# Side-chain chemistry of a minibinder against 5-carboxymethyl-2-hydroxymuconate Delta-isomerase

This site on the Burkholderiaceae enzyme 5-carboxymethyl-2-hydroxymuconate Delta-isomerase poses a problem of mixed chemistry. Two helical stretches and a loop present small nonpolar surfaces of alanine, leucine and proline among charged and polar groups. A binder has to cover the former while leaving the latter with water or another partner. Every structure described here, and every gain, loss or neutral result, is a computational estimate rather than a measurement.

Target sequence: MPHLVIAYAQAIESEVNIAHLVDAVHQGAVDSGLFPDGYDIKTRALAYQHVRMGDTQDTFIHVTVRLLSGRNDEQKSKLTLGIVQHIRALAPRVSCVTAEAVDMNRAAYSKDVVHN

Starting 72-residue minibinder: GEEEEEEEVLRYALAQKELHAKIFFRIYASYGEMSKEEIMEEFLEHFRENVEAMLERARRRRERRERGEEDD

This is the structural model for those sequences.
């Protein structure tokens, strides 16, 4: 049950359609094959208004994938690379594009989902 | 030199073109607002921007190496 949390520099909104970015990151996770039938991929984005990237005018997009444990490093690497590739297709001028996969403890994850 | 580095970037961009086109068409087609021809025109402009950005990043990396700096 992964959560895809997109953080980005607010300044990129002039060049990147954020709704498209959310859809692209979501599709990157779908294309990884790690979340087959019955998984609800949950994707969201939030702008950071105040940003410093070293001593540059660089911008960023960073995705944290919170997923239940059980995948190996190769699977996680394929997932994060695919997400970066999906982002880059839509965001050619963003300086820093990164993604990471972080395991959630299964015993500490709870859900109550009702579809409308 | 610079010409050889630009060739490497362009070869990489060509290898990425199919993936970028697939992603772009999938996203834009899902909204149903543009014809295939309009999506193609938008993709070509967007991909041109991608190649220009790749070339600029390669140039910045070369300049950093020439100053004795490395990316982390």
């Amino acid at each position: 049950m992964p959560h895809l949390v997109i953080a980005y520099a607010q300044a990129i909104e002039s060049e990147v359609n954020i709704a498209h970015l959310v859809d692209a990151v979501h599709q990157g996770a779908v294309d990884s094959g790690l979340f087959p039938d019955g998984y609800d991929i949950k994707t969201r984005a939030l702008a950071y208004q105040h940003v410093r990237m070293g001593d540059t005018q660089d911008t960023f997009i960073h995705v944290t994938v919170r997923l239940l444990s059980g995948r190996n490093d190769e699977q996680k690497s394929k997932l994060t690379l695919g997400i970066v590739q999906h982002i880059r297709a839509l965001a050619p001028r963003v300086s820093c594009v990164t993604a990471e996969a972080v395991d959630m403890n299964r015993a500490a994850y709870s859900k109550d989902v009702v579809h409308n | 030199g610079e010409e050889e580095e630009e060739e490497e970037v362009l070869r990489y961009a060509l290898a990425q073109k199919e993936l970028h086109a697939k992603i772009f068409f999938r996203i834009y087609a899902s909204y149903g607002e543009m014809s295939k021809e309009e999506i193609m025109e938008e993709f070509l402009e967007h991909f041109r921007e991608n190649v220009e950005a790749m070339l600029e990043r390669a140039r910045r990396r070369r300049e950093r190496r020439e100053r004795g700096e490395e990316d982390d």

On binder helix 1, L19, H20 and I23 lie against target Q85, H86 and A89. Binder R26 rests on target Q27 and forms a salt bridge with target D31. Binder I27, Y28 and Y31 gather around the target's own H20, with I27 also covering target D23 and A24, and Y31 hydrogen-bonding to that aspartate.

On binder helix 2, H46, N50 and R57 hydrogen-bond to the target backbone between R88 and P92. Binder A53 lies against target P92, and binder E52 pairs with target R93. Each variant is made from the running best, initially this design.

## 1. H46G

H46G is computed to be unfavorable. The histidine, on helix 2, hydrogen-bonds to the backbone of target A89 and lies against target L90 and P92, whereas the glycine variant cannot be placed reliably on the target. Glycine removes the side chain and also tends to loosen a helix, and either effect could contribute.

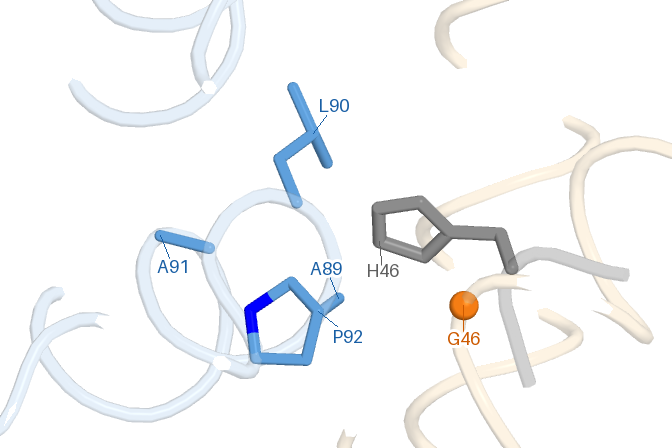
H46G near target A89, L90, A91 and P92, with the old side chain in gray, the new residue in orange and target residues in blue. The close-ups each come from a single predicted structure, whose polar contacts are dashed; a bond that most other predictions lack is treated as absent in the text.

## 2. H20D

With H20D on helix 1, the binder is predicted to bind more weakly. The histidine sits against target A89, and with aspartate no dependable binding arrangement emerges. A short carboxylate is costly to strip of water, and an alanine methyl group probably offers it little in return.

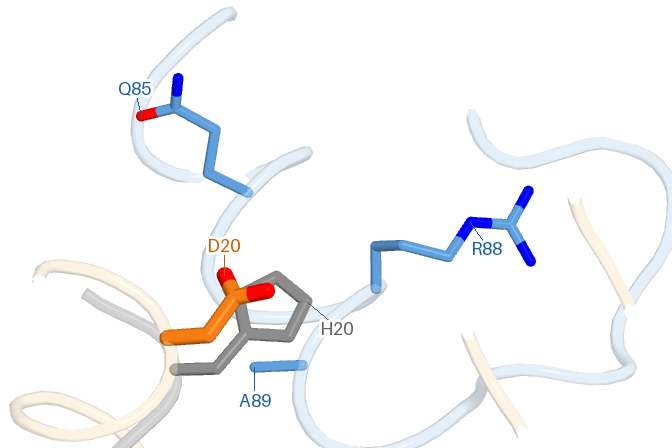
Binder H20D beside target Q85, R88 and A89.

## 3. L19E

L19E is computed to be neutral and is not kept. Leucine on helix 1 rests against target Q85, which glutamate only grazes. Binder Q16 gains a hydrogen bond to that glutamine, binder I23 also reaches it, and binder H20 meets target R88. Meanwhile binder I27, E52 and A53 lose their respective contacts with target H20, R93 and P92. These gains and losses may roughly cancel.

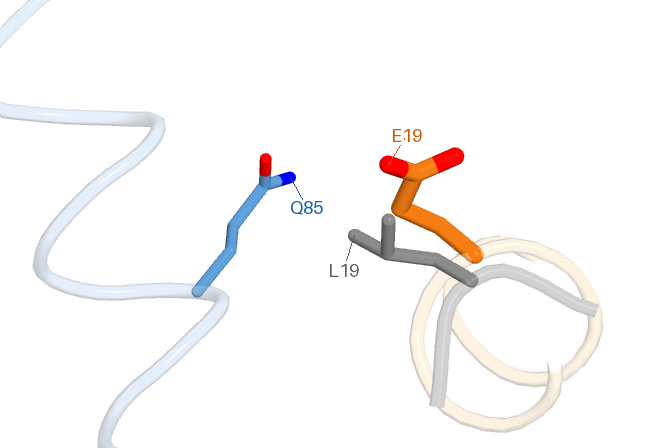
L19E beside target Q85.

## 4. E56P

The E56P variant is inferior by the score. The glutamate has no persistent target contact, yet proline leaves the binder's placement uncertain. The likely cause is internal: proline lacks the amide hydrogen that a helix needs and could distort helix 2 right beside binder R57.

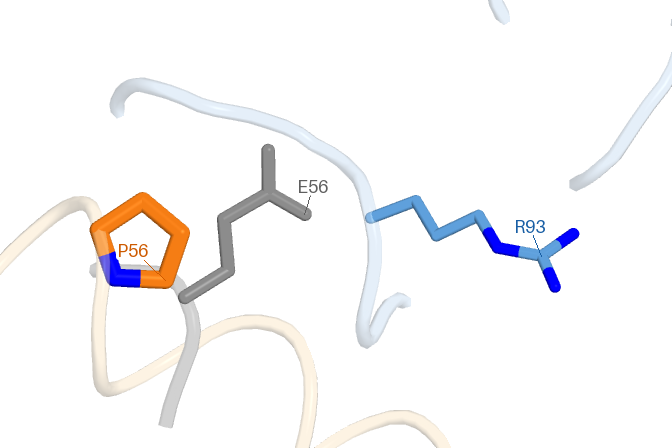
E56P with target R93.

## 5. N50T

N50T leaves predicted binding about the same, so asparagine stays. Threonine preserves this helix 2 position's contact with target P92 but gives up the hydrogen bonds to the backbone of target R88 and A89. Binder H46 gains packing against target A89. Either that compensates, or the lost bonds are worth little more than bonds to water.

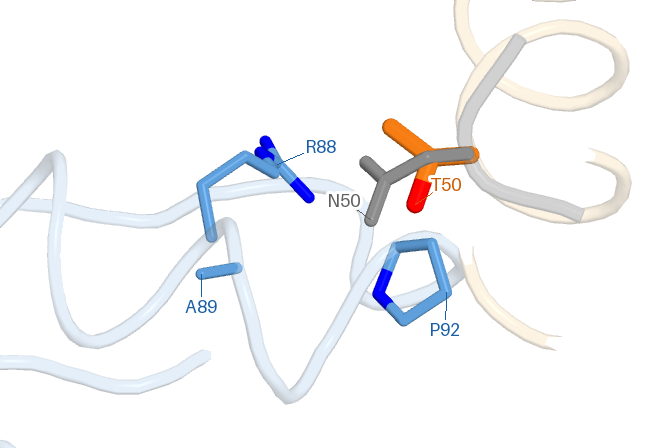
N50T with target R88, A89 and P92.

## 6. A53D

Weaker binding is predicted for A53D. The alanine methyl group on helix 2 meets the ring of target P92, a simple nonpolar match, and the aspartate variant has no convincing docked position. Extra bulk and a charge are probably both hard to accommodate against that ring.

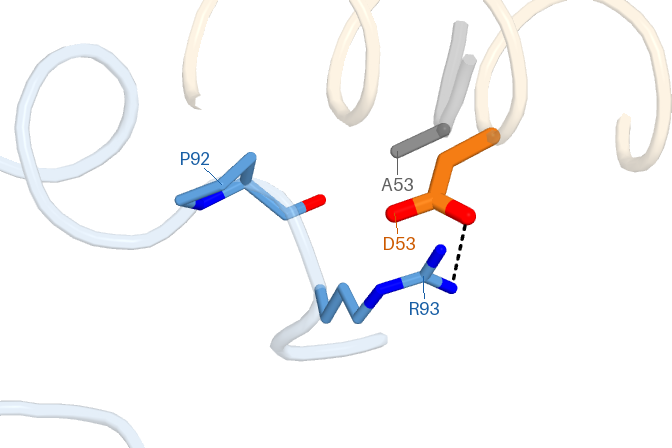
A53D near target P92 and R93.

## 7. E52W

E52W is level with the running best by the score and is not adopted. The salt bridge from helix 2 to target R93 disappears, and tryptophan finds no lasting contact in its place. The ion pair therefore seems to contribute little, as is common when water competes for both charges.

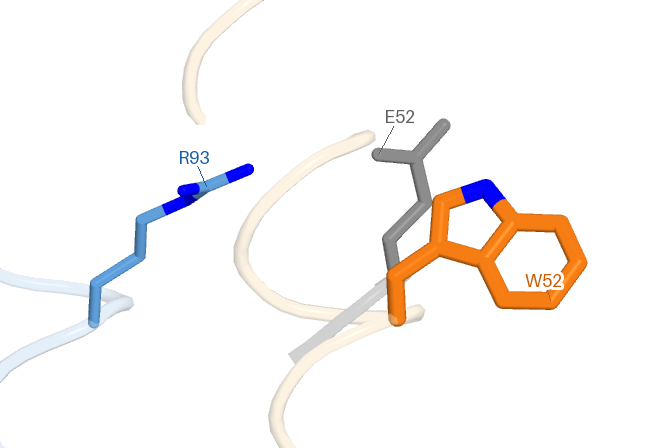
E52W beside target R93.

## 8. F24L

F24L, on helix 1, is computed to be unfavorable. Phenylalanine only brushes target L90, but with leucine the complex can no longer be modelled with confidence. So light a contact hardly explains the result. The ring may support the binder's own packing, or fill space near target L90 that leucine cannot.

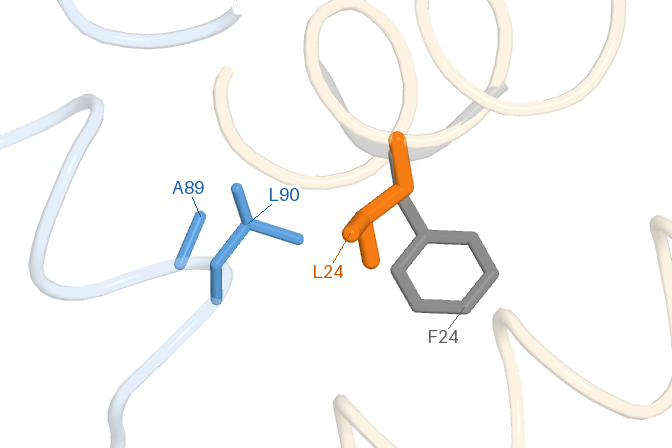
F24L near target A89 and L90.

## 9. I27N

Predicted binding is essentially unchanged by I27N, and isoleucine is retained. It spans target H20, D23 and A24 from helix 1, while asparagine keeps only the histidine contact. Also lost are the hydrogen bonds from binder Y31 to target D23 and from binder N50 to target R88, along with the salt bridge of binder E52.

In exchange, binder Y12 hydrogen-bonds to target Q85, binder L19 meets target H86, and binder K22 pairs with target D31. The interface appears to absorb the substitution by redistributing its contacts.

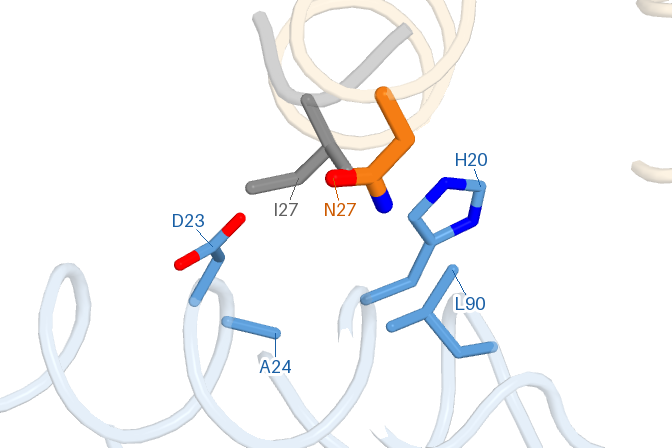
I27N with target H20, D23, A24 and L90.

## 10. E56H

E56H has a neutral computed effect and is set aside. Neither residue engages the target consistently, though binder A53 loses its contact with target P92. Tolerance of histidine suggests that proline's problem here is backbone geometry rather than loss of the negative charge.

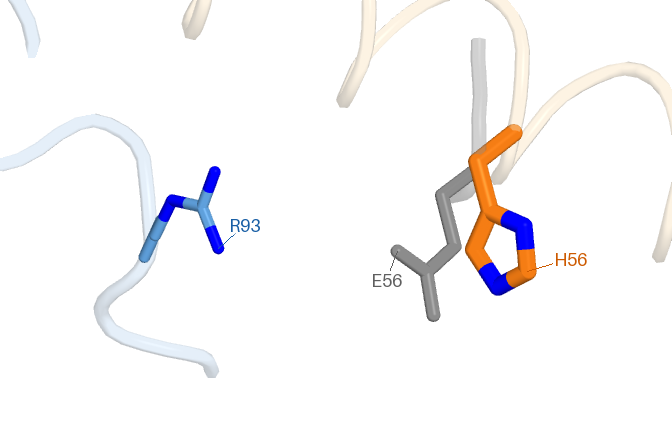
E56H with target R93.

## 11. E49Q

The E49Q variant is predicted to bind about as tightly as the starting design, which remains the running best. Glutamate on helix 2 skims target P92 and R93. Glutamine settles more fully against the proline as binder A53 loses contact with it, which looks like an even trade.

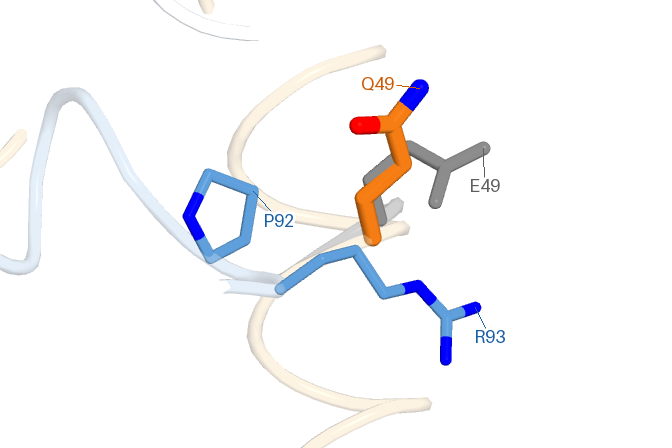
E49Q near target P92 and R93.

## 12. H46N

H46N is predicted to bind more tightly and becomes the running best. Asparagine keeps the hydrogen bond to the backbone of target A89 while shedding the histidine's packing against target L90 and P92. The contacts alone do not explain the gain. Taken with the glycine result, it suggests that a side chain is useful here and that a compact amide fits the end of the target helix more easily than a ring.

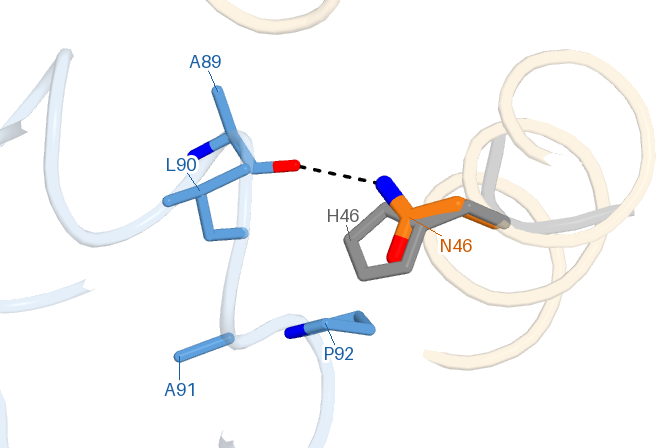
H46N near target A89, L90, A91 and P92.

## 13. H20L

Adding H20L gives a variant that is inferior by the score, so histidine stays. In the running best, binder H20 touches target R88 and A89, but leucine reaches only the alanine. Binder I27 loses target H20, binder A53 loses target P92, and binder N50 loses its hydrogen bond to target R88. A new salt bridge from binder R60 to target D58 apparently does not make up the difference.

Since both an acidic and a nonpolar replacement fare worse, the flat, polar ring itself may be what suits this position.

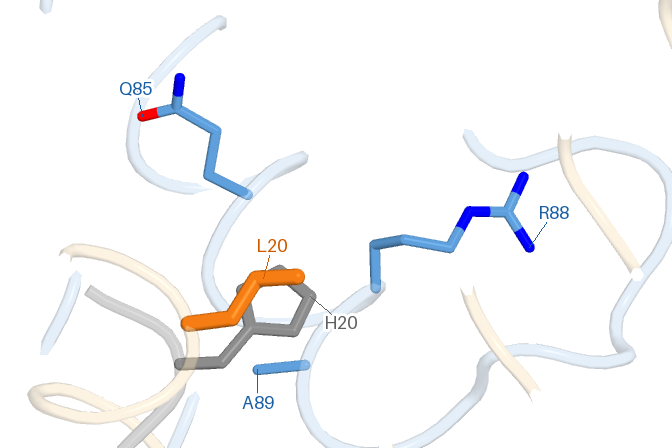
Binder H20L beside target Q85, R88 and A89.

## 14. N50Y

N50Y is computed to be favorable and is carried forward with H46N. Asparagine hydrogen-bonds to the backbone of target R88 and touches target P92, whereas tyrosine lies against both without that bond. Binder N46 picks up contact with the proline as binder A53 loses it.

An aromatic ring offers a broad surface to arginine and proline. Threonine also gives up backbone bonding, but without benefit, so the added packing is a plausible source of the gain, although threonine is tested without H46N.

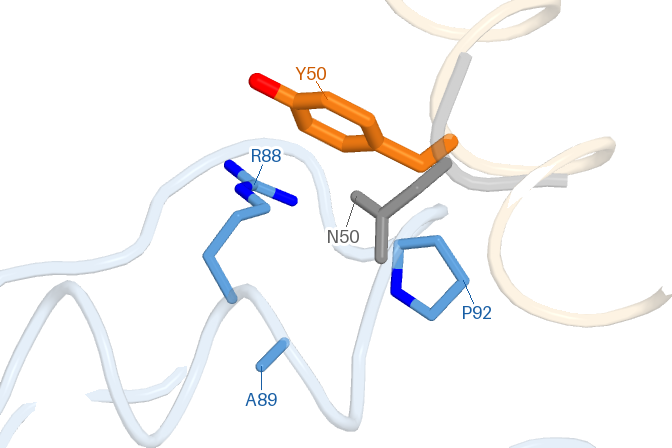
N50Y with target R88, A89 and P92.

## 15. M54E

M54E is superior by the score and joins H46N/N50Y in the running best. Neither methionine nor glutamate at this helix 2 position holds a contact with the target, so direct interactions do not account for the result. An effect on the binder's own conformation or charge balance is possible.

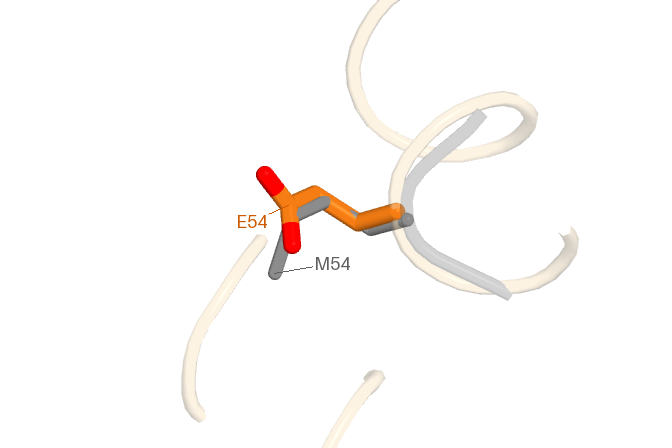
M54E, with no target residue close enough to be drawn.

## 16. K36E

K36E makes no appreciable difference to predicted binding and is not kept. Both side chains, on helix 2, lack any sustained contact with the target, which probably explains why even a charge reversal is tolerated.

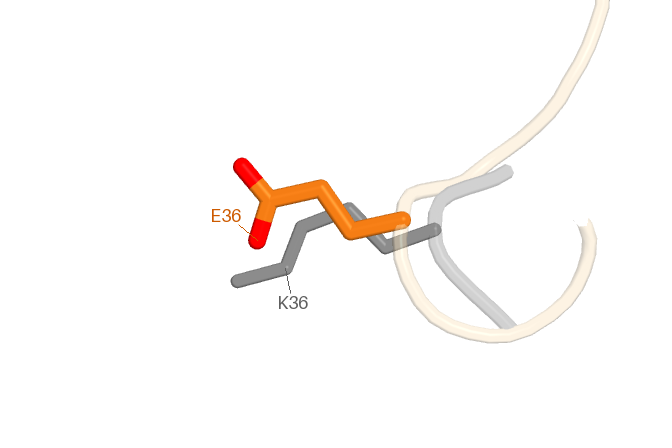
K36E, with no target residue near enough to appear.

## The resulting design

The best design overall is H46N/N50Y/M54E. It is far superior to the start by the score, and its interface is predicted with confidence.

Final sequence: GEEEEEEEVLRYALAQKELHAKIFFRIYASYGEMSKEEIMEEFLENFREYVEAELERARRRRERRERGEEDD

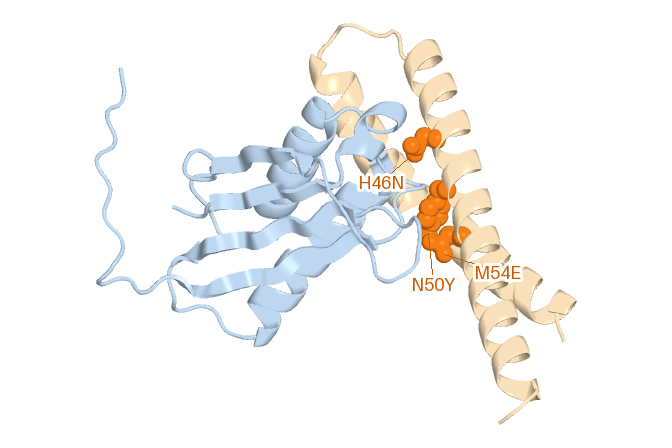
The whole final complex, with the target in pale blue, the binder in pale orange and the side chains that differ from the start as orange spheres.

## What this target wants from a binder

In the final model, helix 1 bridges both target helices. Binder L19, H20, I23 and F24 cover the stretch from target Q85 to L90, and the predictions favor keeping histidine at 20 and phenylalanine at 24. Binder I27 spans target H20, D23, A24 and L90, although asparagine is tolerated there in the starting design. Polar partners complete this face: binder R26 pairs with target D31, and binder Y28 and Y31 hydrogen-bond to target H20 and D23, respectively. No variant tests these polar residues or binder I23.

On helix 2, the predictions favor a compact amide at 46 and an aromatic ring at 50. In the final model, binder N46 lies against target P92, with its earlier backbone hydrogen bond no longer evident, and binder Y50 lies against target R88. Binder E49 and R57 also engage target P92, while binder E52 and A53 meet target R93. A small nonpolar residue appears to suit position 53, the salt bridge at 52 seems dispensable, and glutamate is favored over methionine at 54 for reasons the contacts do not reveal.

The predictions argue against aspartate at binder positions 20 and 53, leucine in place of the rings at 20 and 24, glycine at 46 and proline at 56. Overall, they favor intact helices with side chains fitted closely around target R88, A89, L90 and P92.